Designing a nanobody against ribosomal protein uS8

The target is the small ribosomal subunit protein uS8 from Candidatus Liptonbacteria: MYYDLLARIQNAERAGKESVIGRFSKLSFAVARILKDEGYVGEVHKKSVGKLDHIEIRLLKGAKARAITGFKIISKPSRRLYVTAQNLRSVRQGHGTAVISTSKGVMTGKEAKKNNIGGEYLFEVW

The starting nanobody is: QVQLQESGGGLVQAGGSLRLSCAASGSTSSIKSMGWYRQAPGKEREQVAGILPDGLYGYADSVKGRFTISRDNDTVYLQMNSLKPEDTAVYYCAAGSSDDLYDESSMDYWGQGTQVTVSS

The site comprises target strand residues L81, Y82, V83 and Y121, loop residues I74, S78, R79, R80 and T84, and N87 in a helix. The nanobody meets it with its CDR2 and CDR3 loops and with framework residue K64, which lies against target Y82 and hydrogen-bonds to it. Nanobody residues are numbered sequentially, not by an antibody scheme.

Every structure and binding effect here comes from computation, not measurement. Each round is compared with the parent, the best design so far.

What happens with Y102->W, in the binder's CDR3? Predicted binding is weaker. The tyrosine rests against target R79 and hydrogen-bonds to the backbone of target R80. Tryptophan keeps the first contact but loses the second. A flat ring suits an arginine side chain, but tryptophan has no hydroxyl, and the missing bond is a likely cause of the loss.

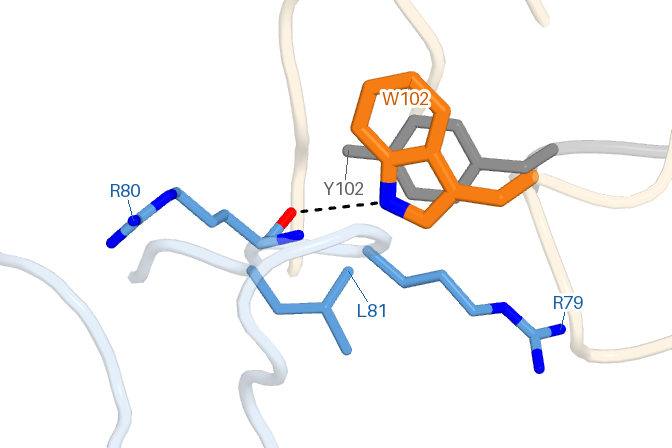
Binder Y102->W, with the old side chain in gray, the new one in orange, and target R79, R80 and L81 in blue. Only one of the repeated predictions is pictured each time, with dashes for its possible hydrogen bonds; some don't hold up in repeat predictions, and the text doesn't count them.

How does Y102->K fare? This variant is expected to be a much weaker binder, and it cannot be placed reliably on the target. Lysine gives up the ring and hydroxyl, and its positive charge would probably be unwelcome beside target R79 and R80.

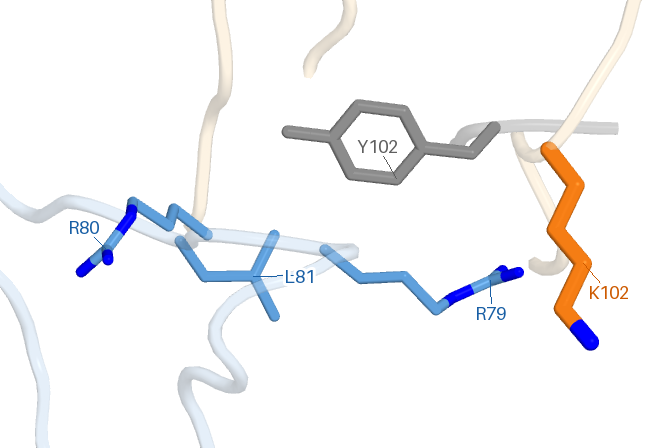
Y102->K overlaid on the parent's pose, with target R79, R80 and L81.

What about the opposite charge, Y102->E? Predicted binding is again greatly reduced, with no dependable bound structure. Glutamate could in principle pair with an arginine, but charge apparently cannot replace the tyrosine's fit against target R79 and its bond to target R80.

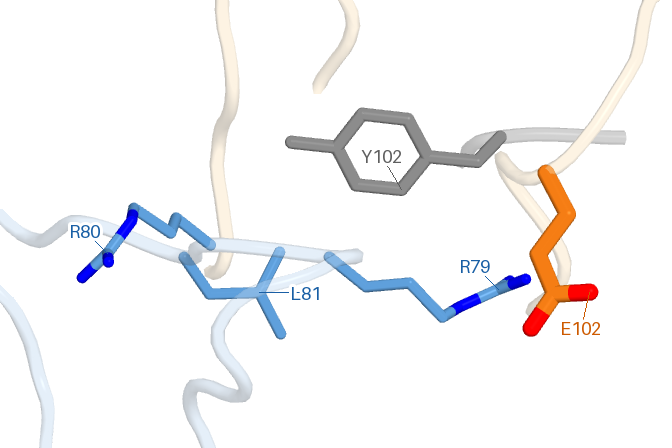
Y102->E on the parent's pose, beside target R79, R80 and L81.

And a smaller ring, Y102->H? Predicted binding is much weaker, and the binder's position becomes uncertain. Histidine is aromatic and can form hydrogen bonds, but it may be too short to cover target R79 and also reach the backbone of target R80. The parent keeps Y102.

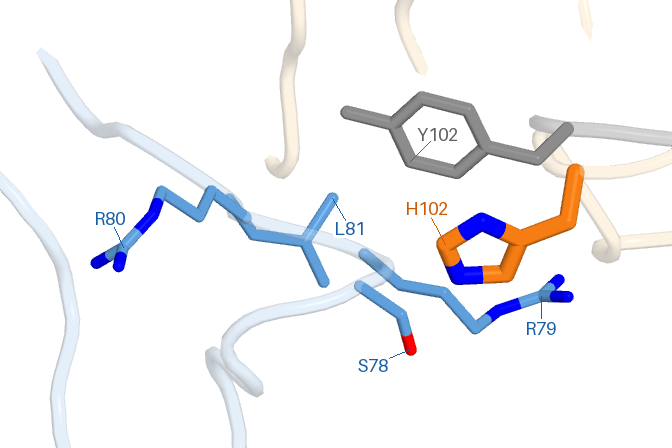
Y102->H superimposed on the parent's pose, with target S78, R79, R80 and L81.

What does Y57->R do in the binder's CDR2? It sharply reduces predicted binding. The tyrosine lies against target Y82 and V83, while its backbone hydrogen-bonds to that of Y82. No reliable complex emerges with arginine. It has the same backbone groups, so the trouble probably lies in exchanging a ring for a flexible, charged chain on a largely nonpolar patch.

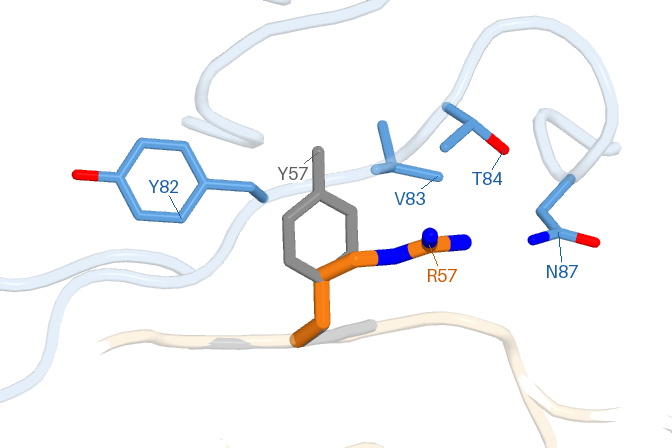
Y57->R laid over the parent's pose, with target Y82, V83, T84 and N87.

Back in CDR3, what follows from D100->Y? The result is expected to be a far weaker binder. The aspartate forms a salt bridge with target R79, which a neutral tyrosine cannot do. The lost charge and the added bulk may both matter, although the modelled complex is too uncertain to tell.

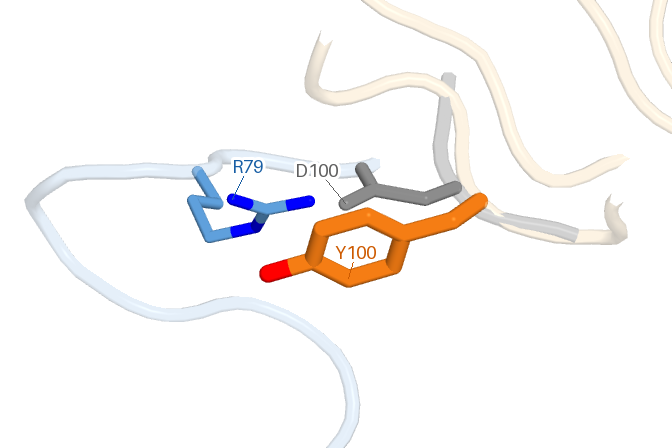
D100->Y on the parent's pose, with target R79.

Suppose CDR2 takes G55->K and L56->T together: what then? Predicted binding is much weaker, and no convincing placement is found. In the parent, G55 only grazes target Y82, V83 and N87, while L56 nestles against target I74 and Y121. Lysine may crowd the loop, and the shorter, more polar threonine may cover that hydrophobic patch poorly, but the two effects cannot be separated.

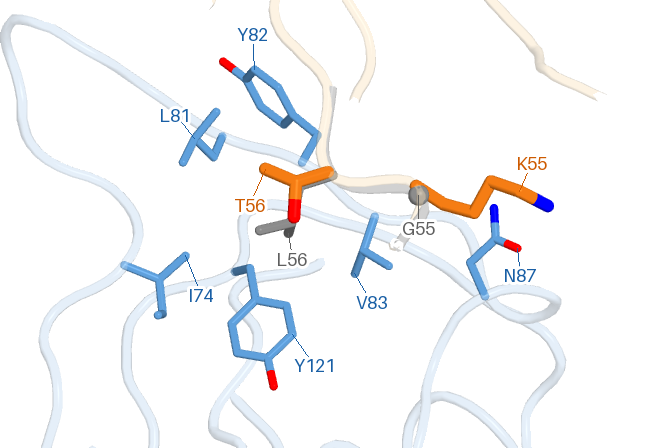
G55->K and L56->T overlaid on the parent's pose, with target I74, L81, Y82, V83, N87 and Y121.

What comes of Y57->H in CDR2 with D99->E in CDR3? Predicted binding is improved, and this design becomes the parent. Histidine keeps the backbone pairing with target Y82 and the contact with target Y82 and V83, and adds a hydrogen bond to the Y82 backbone. Binder Y59 now settles against target Y82 too. Binder position 99 has no lasting target contact before or after. A ring with hydrogen-bonding nitrogens plausibly suits this strand, but neither substitution is tested alone, so the gain belongs to the pair.

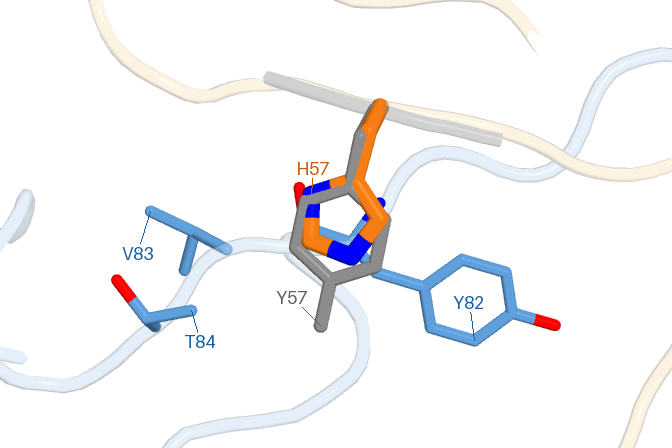
Y57->H with target Y82, V83 and T84.

How about G58->Q, next door in CDR2? Predicted binding is reduced, so the glycine stays. Both residues merely brush target R80, L81 and Y82, and the contacts do not explain the difference.

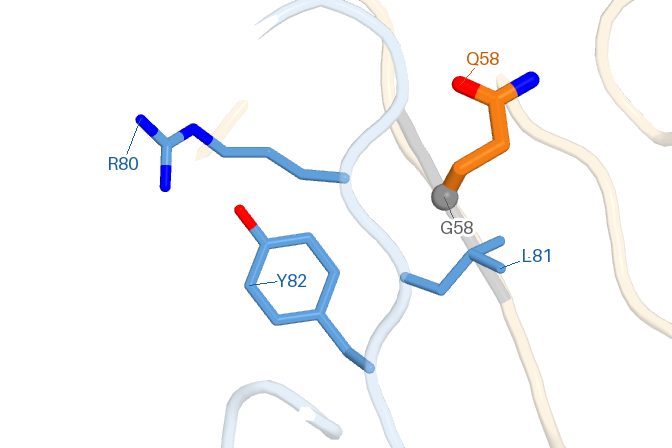
G58->Q with target R80, L81 and Y82.

Where do H57->F and Y102->K lead? This design is expected to be a much weaker binder, and its placement is unreliable. Phenylalanine offers target Y82 and V83 a ring, but its side chain cannot hydrogen-bond. Lysine removes the ring beside target R79 and has already been very costly alone, so we learn little about phenylalanine.

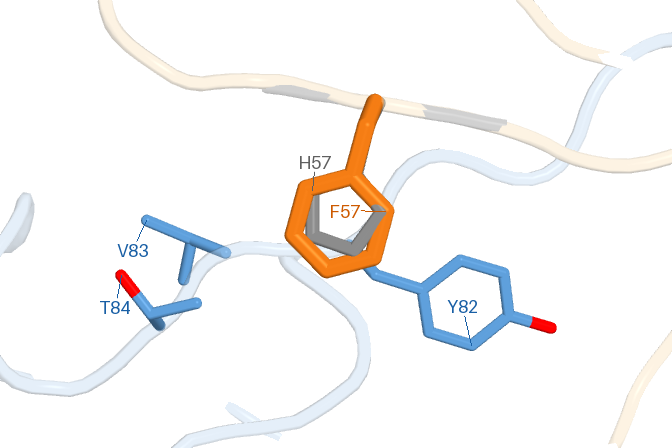
H57->F with target Y82, V83 and T84.

What if L56->P is combined with D100->T? Predicted binding is far weaker, with no trustworthy model of the complex. Proline constrains the backbone and replaces the leucine lying against target I74 and Y121, while threonine forfeits the salt bridge to target R79. Either or both could be responsible.

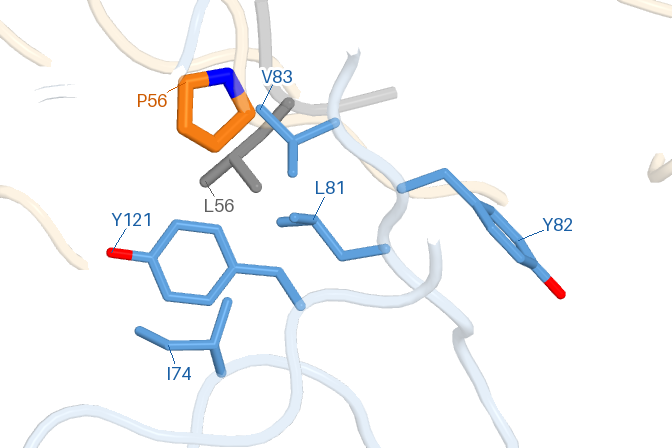
L56->P with target I74, L81, Y82, V83 and Y121.

What does L56->N do by itself? It greatly reduces predicted binding and leaves the bound arrangement in doubt. Asparagine is close to leucine in size but polar, which suggests that target I74 and Y121 call for a hydrophobic partner.

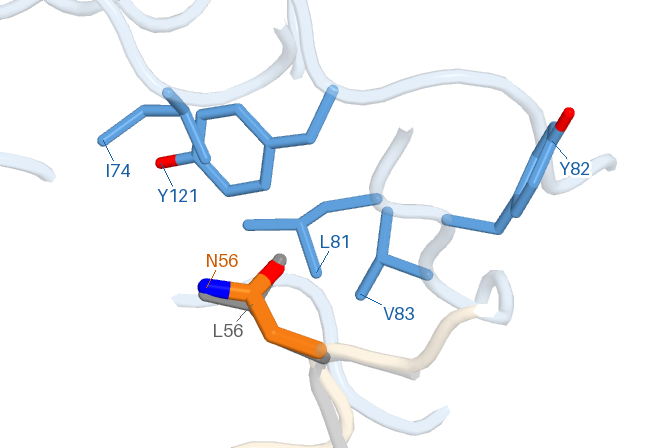
L56->N on the parent's pose, among target I74, L81, Y82, V83 and Y121.

How do D54->V in CDR2 and D100->K in CDR3 fare together? Predicted binding is weaker. Binder D54 skims target N87, and valine skims both N87 and V83. At binder position 100 the salt bridge to target R79 disappears, and lysine, which shares the arginine's charge, finds no stable contact. That loss is a plausible cause, though it is not isolated. A complex is still modelled, so the bridge seems helpful without being indispensable.

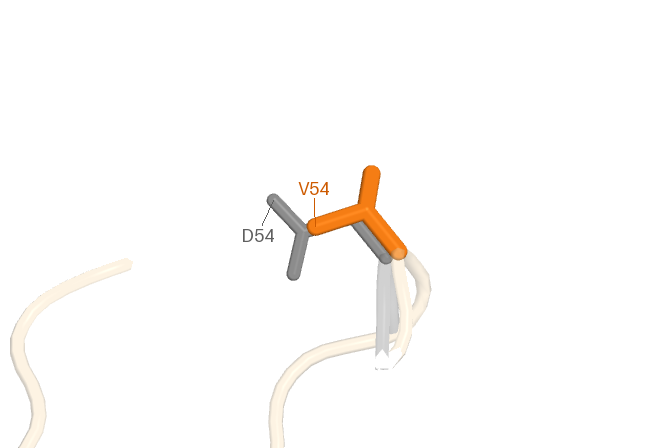
D54->V, with no target residue near enough to be drawn.

What is the effect of L56->G? Predicted binding is much weaker, and the nanobody has no well-defined place on the target. Glycine leaves no side chain to meet target I74 and Y121 and may also loosen the loop. As with asparagine, the result points to a need for nonpolar bulk.

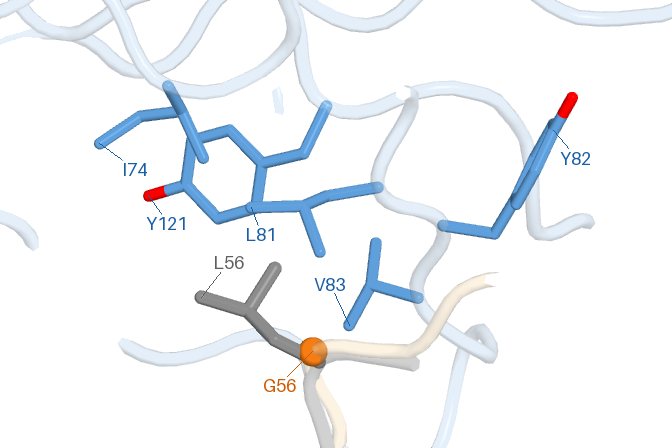
L56->G superimposed on the parent's pose, with target I74, L81, Y82, V83 and Y121.

And H57->V together with Y102->W? The variant is expected to be a far weaker binder, with no credible bound structure. Valine removes the ring facing target Y82 and V83, and tryptophan lacks the hydroxyl of the tyrosine that bonds to target R80. Tryptophan alone costs less in the starting design, so valine may add to the damage, though the parents differ.

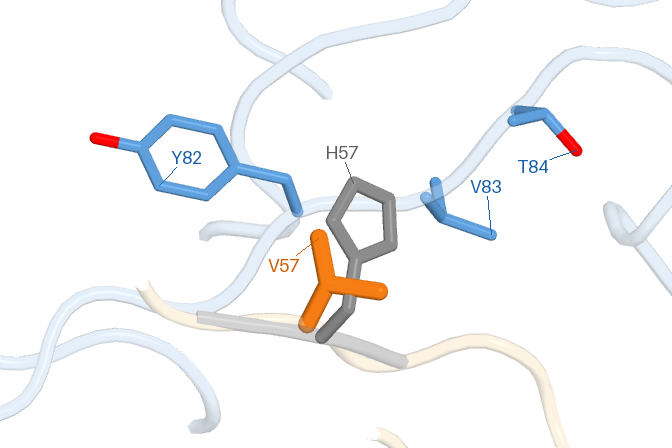
H57->V laid over the parent's pose, with target Y82, V83 and T84.

What happens with G58->N? Predicted binding is stronger, and the substitution joins the parent. Like glycine, asparagine makes only glancing contact with target R80, L81 and Y82, so the contacts leave the gain unexplained. Glutamine carries the same amide on a longer chain and goes the other way, so length or an effect on loop shape may matter.

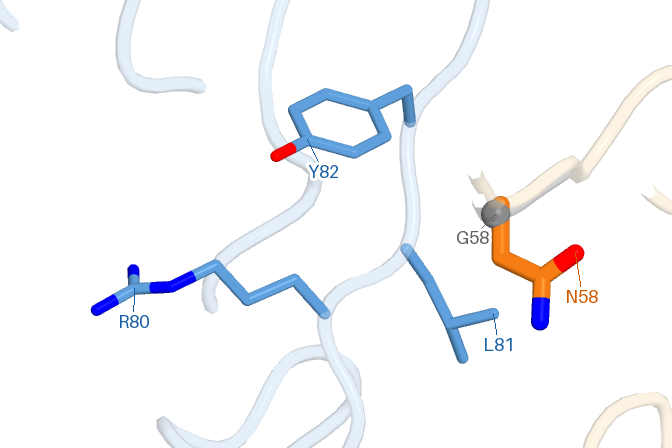
G58->N with target R80, L81 and Y82.

How does H57->N turn out? Predicted binding is greatly reduced, and the complex cannot be modelled with confidence. Asparagine can mimic some of histidine's hydrogen bonding but has no ring to lay against target Y82 and V83. Since tyrosine and histidine both serve here and arginine does not, the ring appears important.

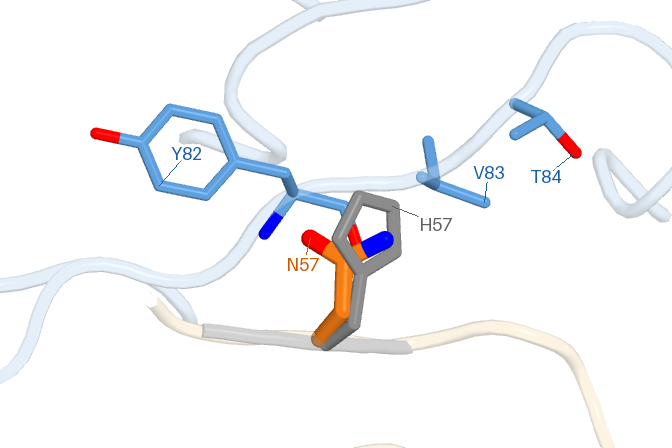
H57->N on the parent's pose, with target Y82, V83 and T84.

What about D54->S? This design is expected to be a stronger binder and becomes the parent. Serine, like aspartate, only skims target N87. A smaller, uncharged residue may sit more easily at the rim of the interface, but no new contact accounts for the gain.

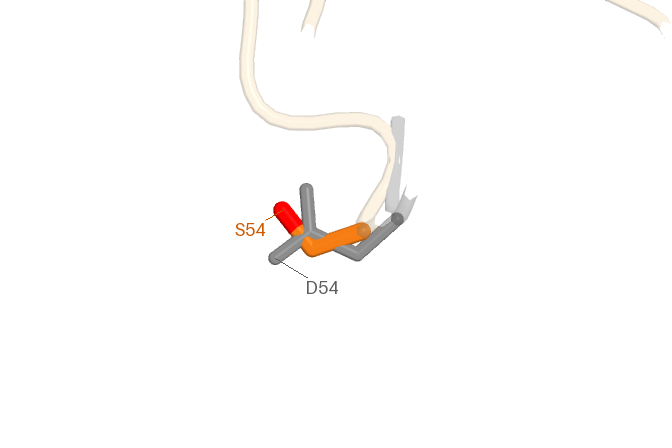
D54->S, with no target residue close enough to show.

The best design overall carries D54->S, Y57->H, G58->N and D99->E: QVQLQESGGGLVQAGGSLRLSCAASGSTSSIKSMGWYRQAPGKEREQVAGILPSGLHNYADSVKGRFTISRDNDTVYLQMNSLKPEDTAVYYCAAGSSEDLYDESSMDYWGQGTQVTVSS

Its predicted binding is much stronger than that of the starting nanobody, and its interface is modelled with moderate confidence.

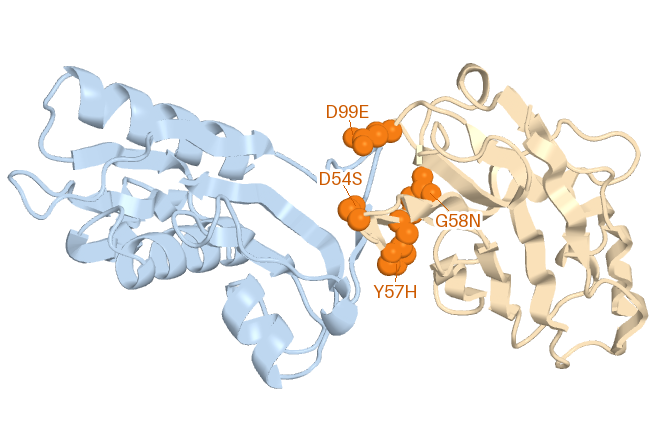
The whole final complex, with the target in pale blue, the binder in pale orange and the side chains that differ from the start as orange spheres.

So what does this target want from a binder? In CDR2, the predictions favor hydrophobic leucine at 56 against target I74 and Y121, and a ring at 57 against target Y82 and V83, with backbone pairing to Y82. Histidine, introduced alongside E99, does best there. Binder Y59 and K64 complete the contacts around target Y82. In CDR3, the predictions favor aspartate at 100 to pair with target R79, and tyrosine at 102 to lie against that arginine and bond to the backbone of target R80. At the binder's rim they favor small, neutral, polar residues, serine at 54 and asparagine at 58, for reasons the contacts do not reveal.

They argue against a polar or absent side chain at binder position 56, losing the ring at 57, glutamine at 58, giving up the negative charge at 100, and exchanging Y102 for a charged residue, histidine or tryptophan.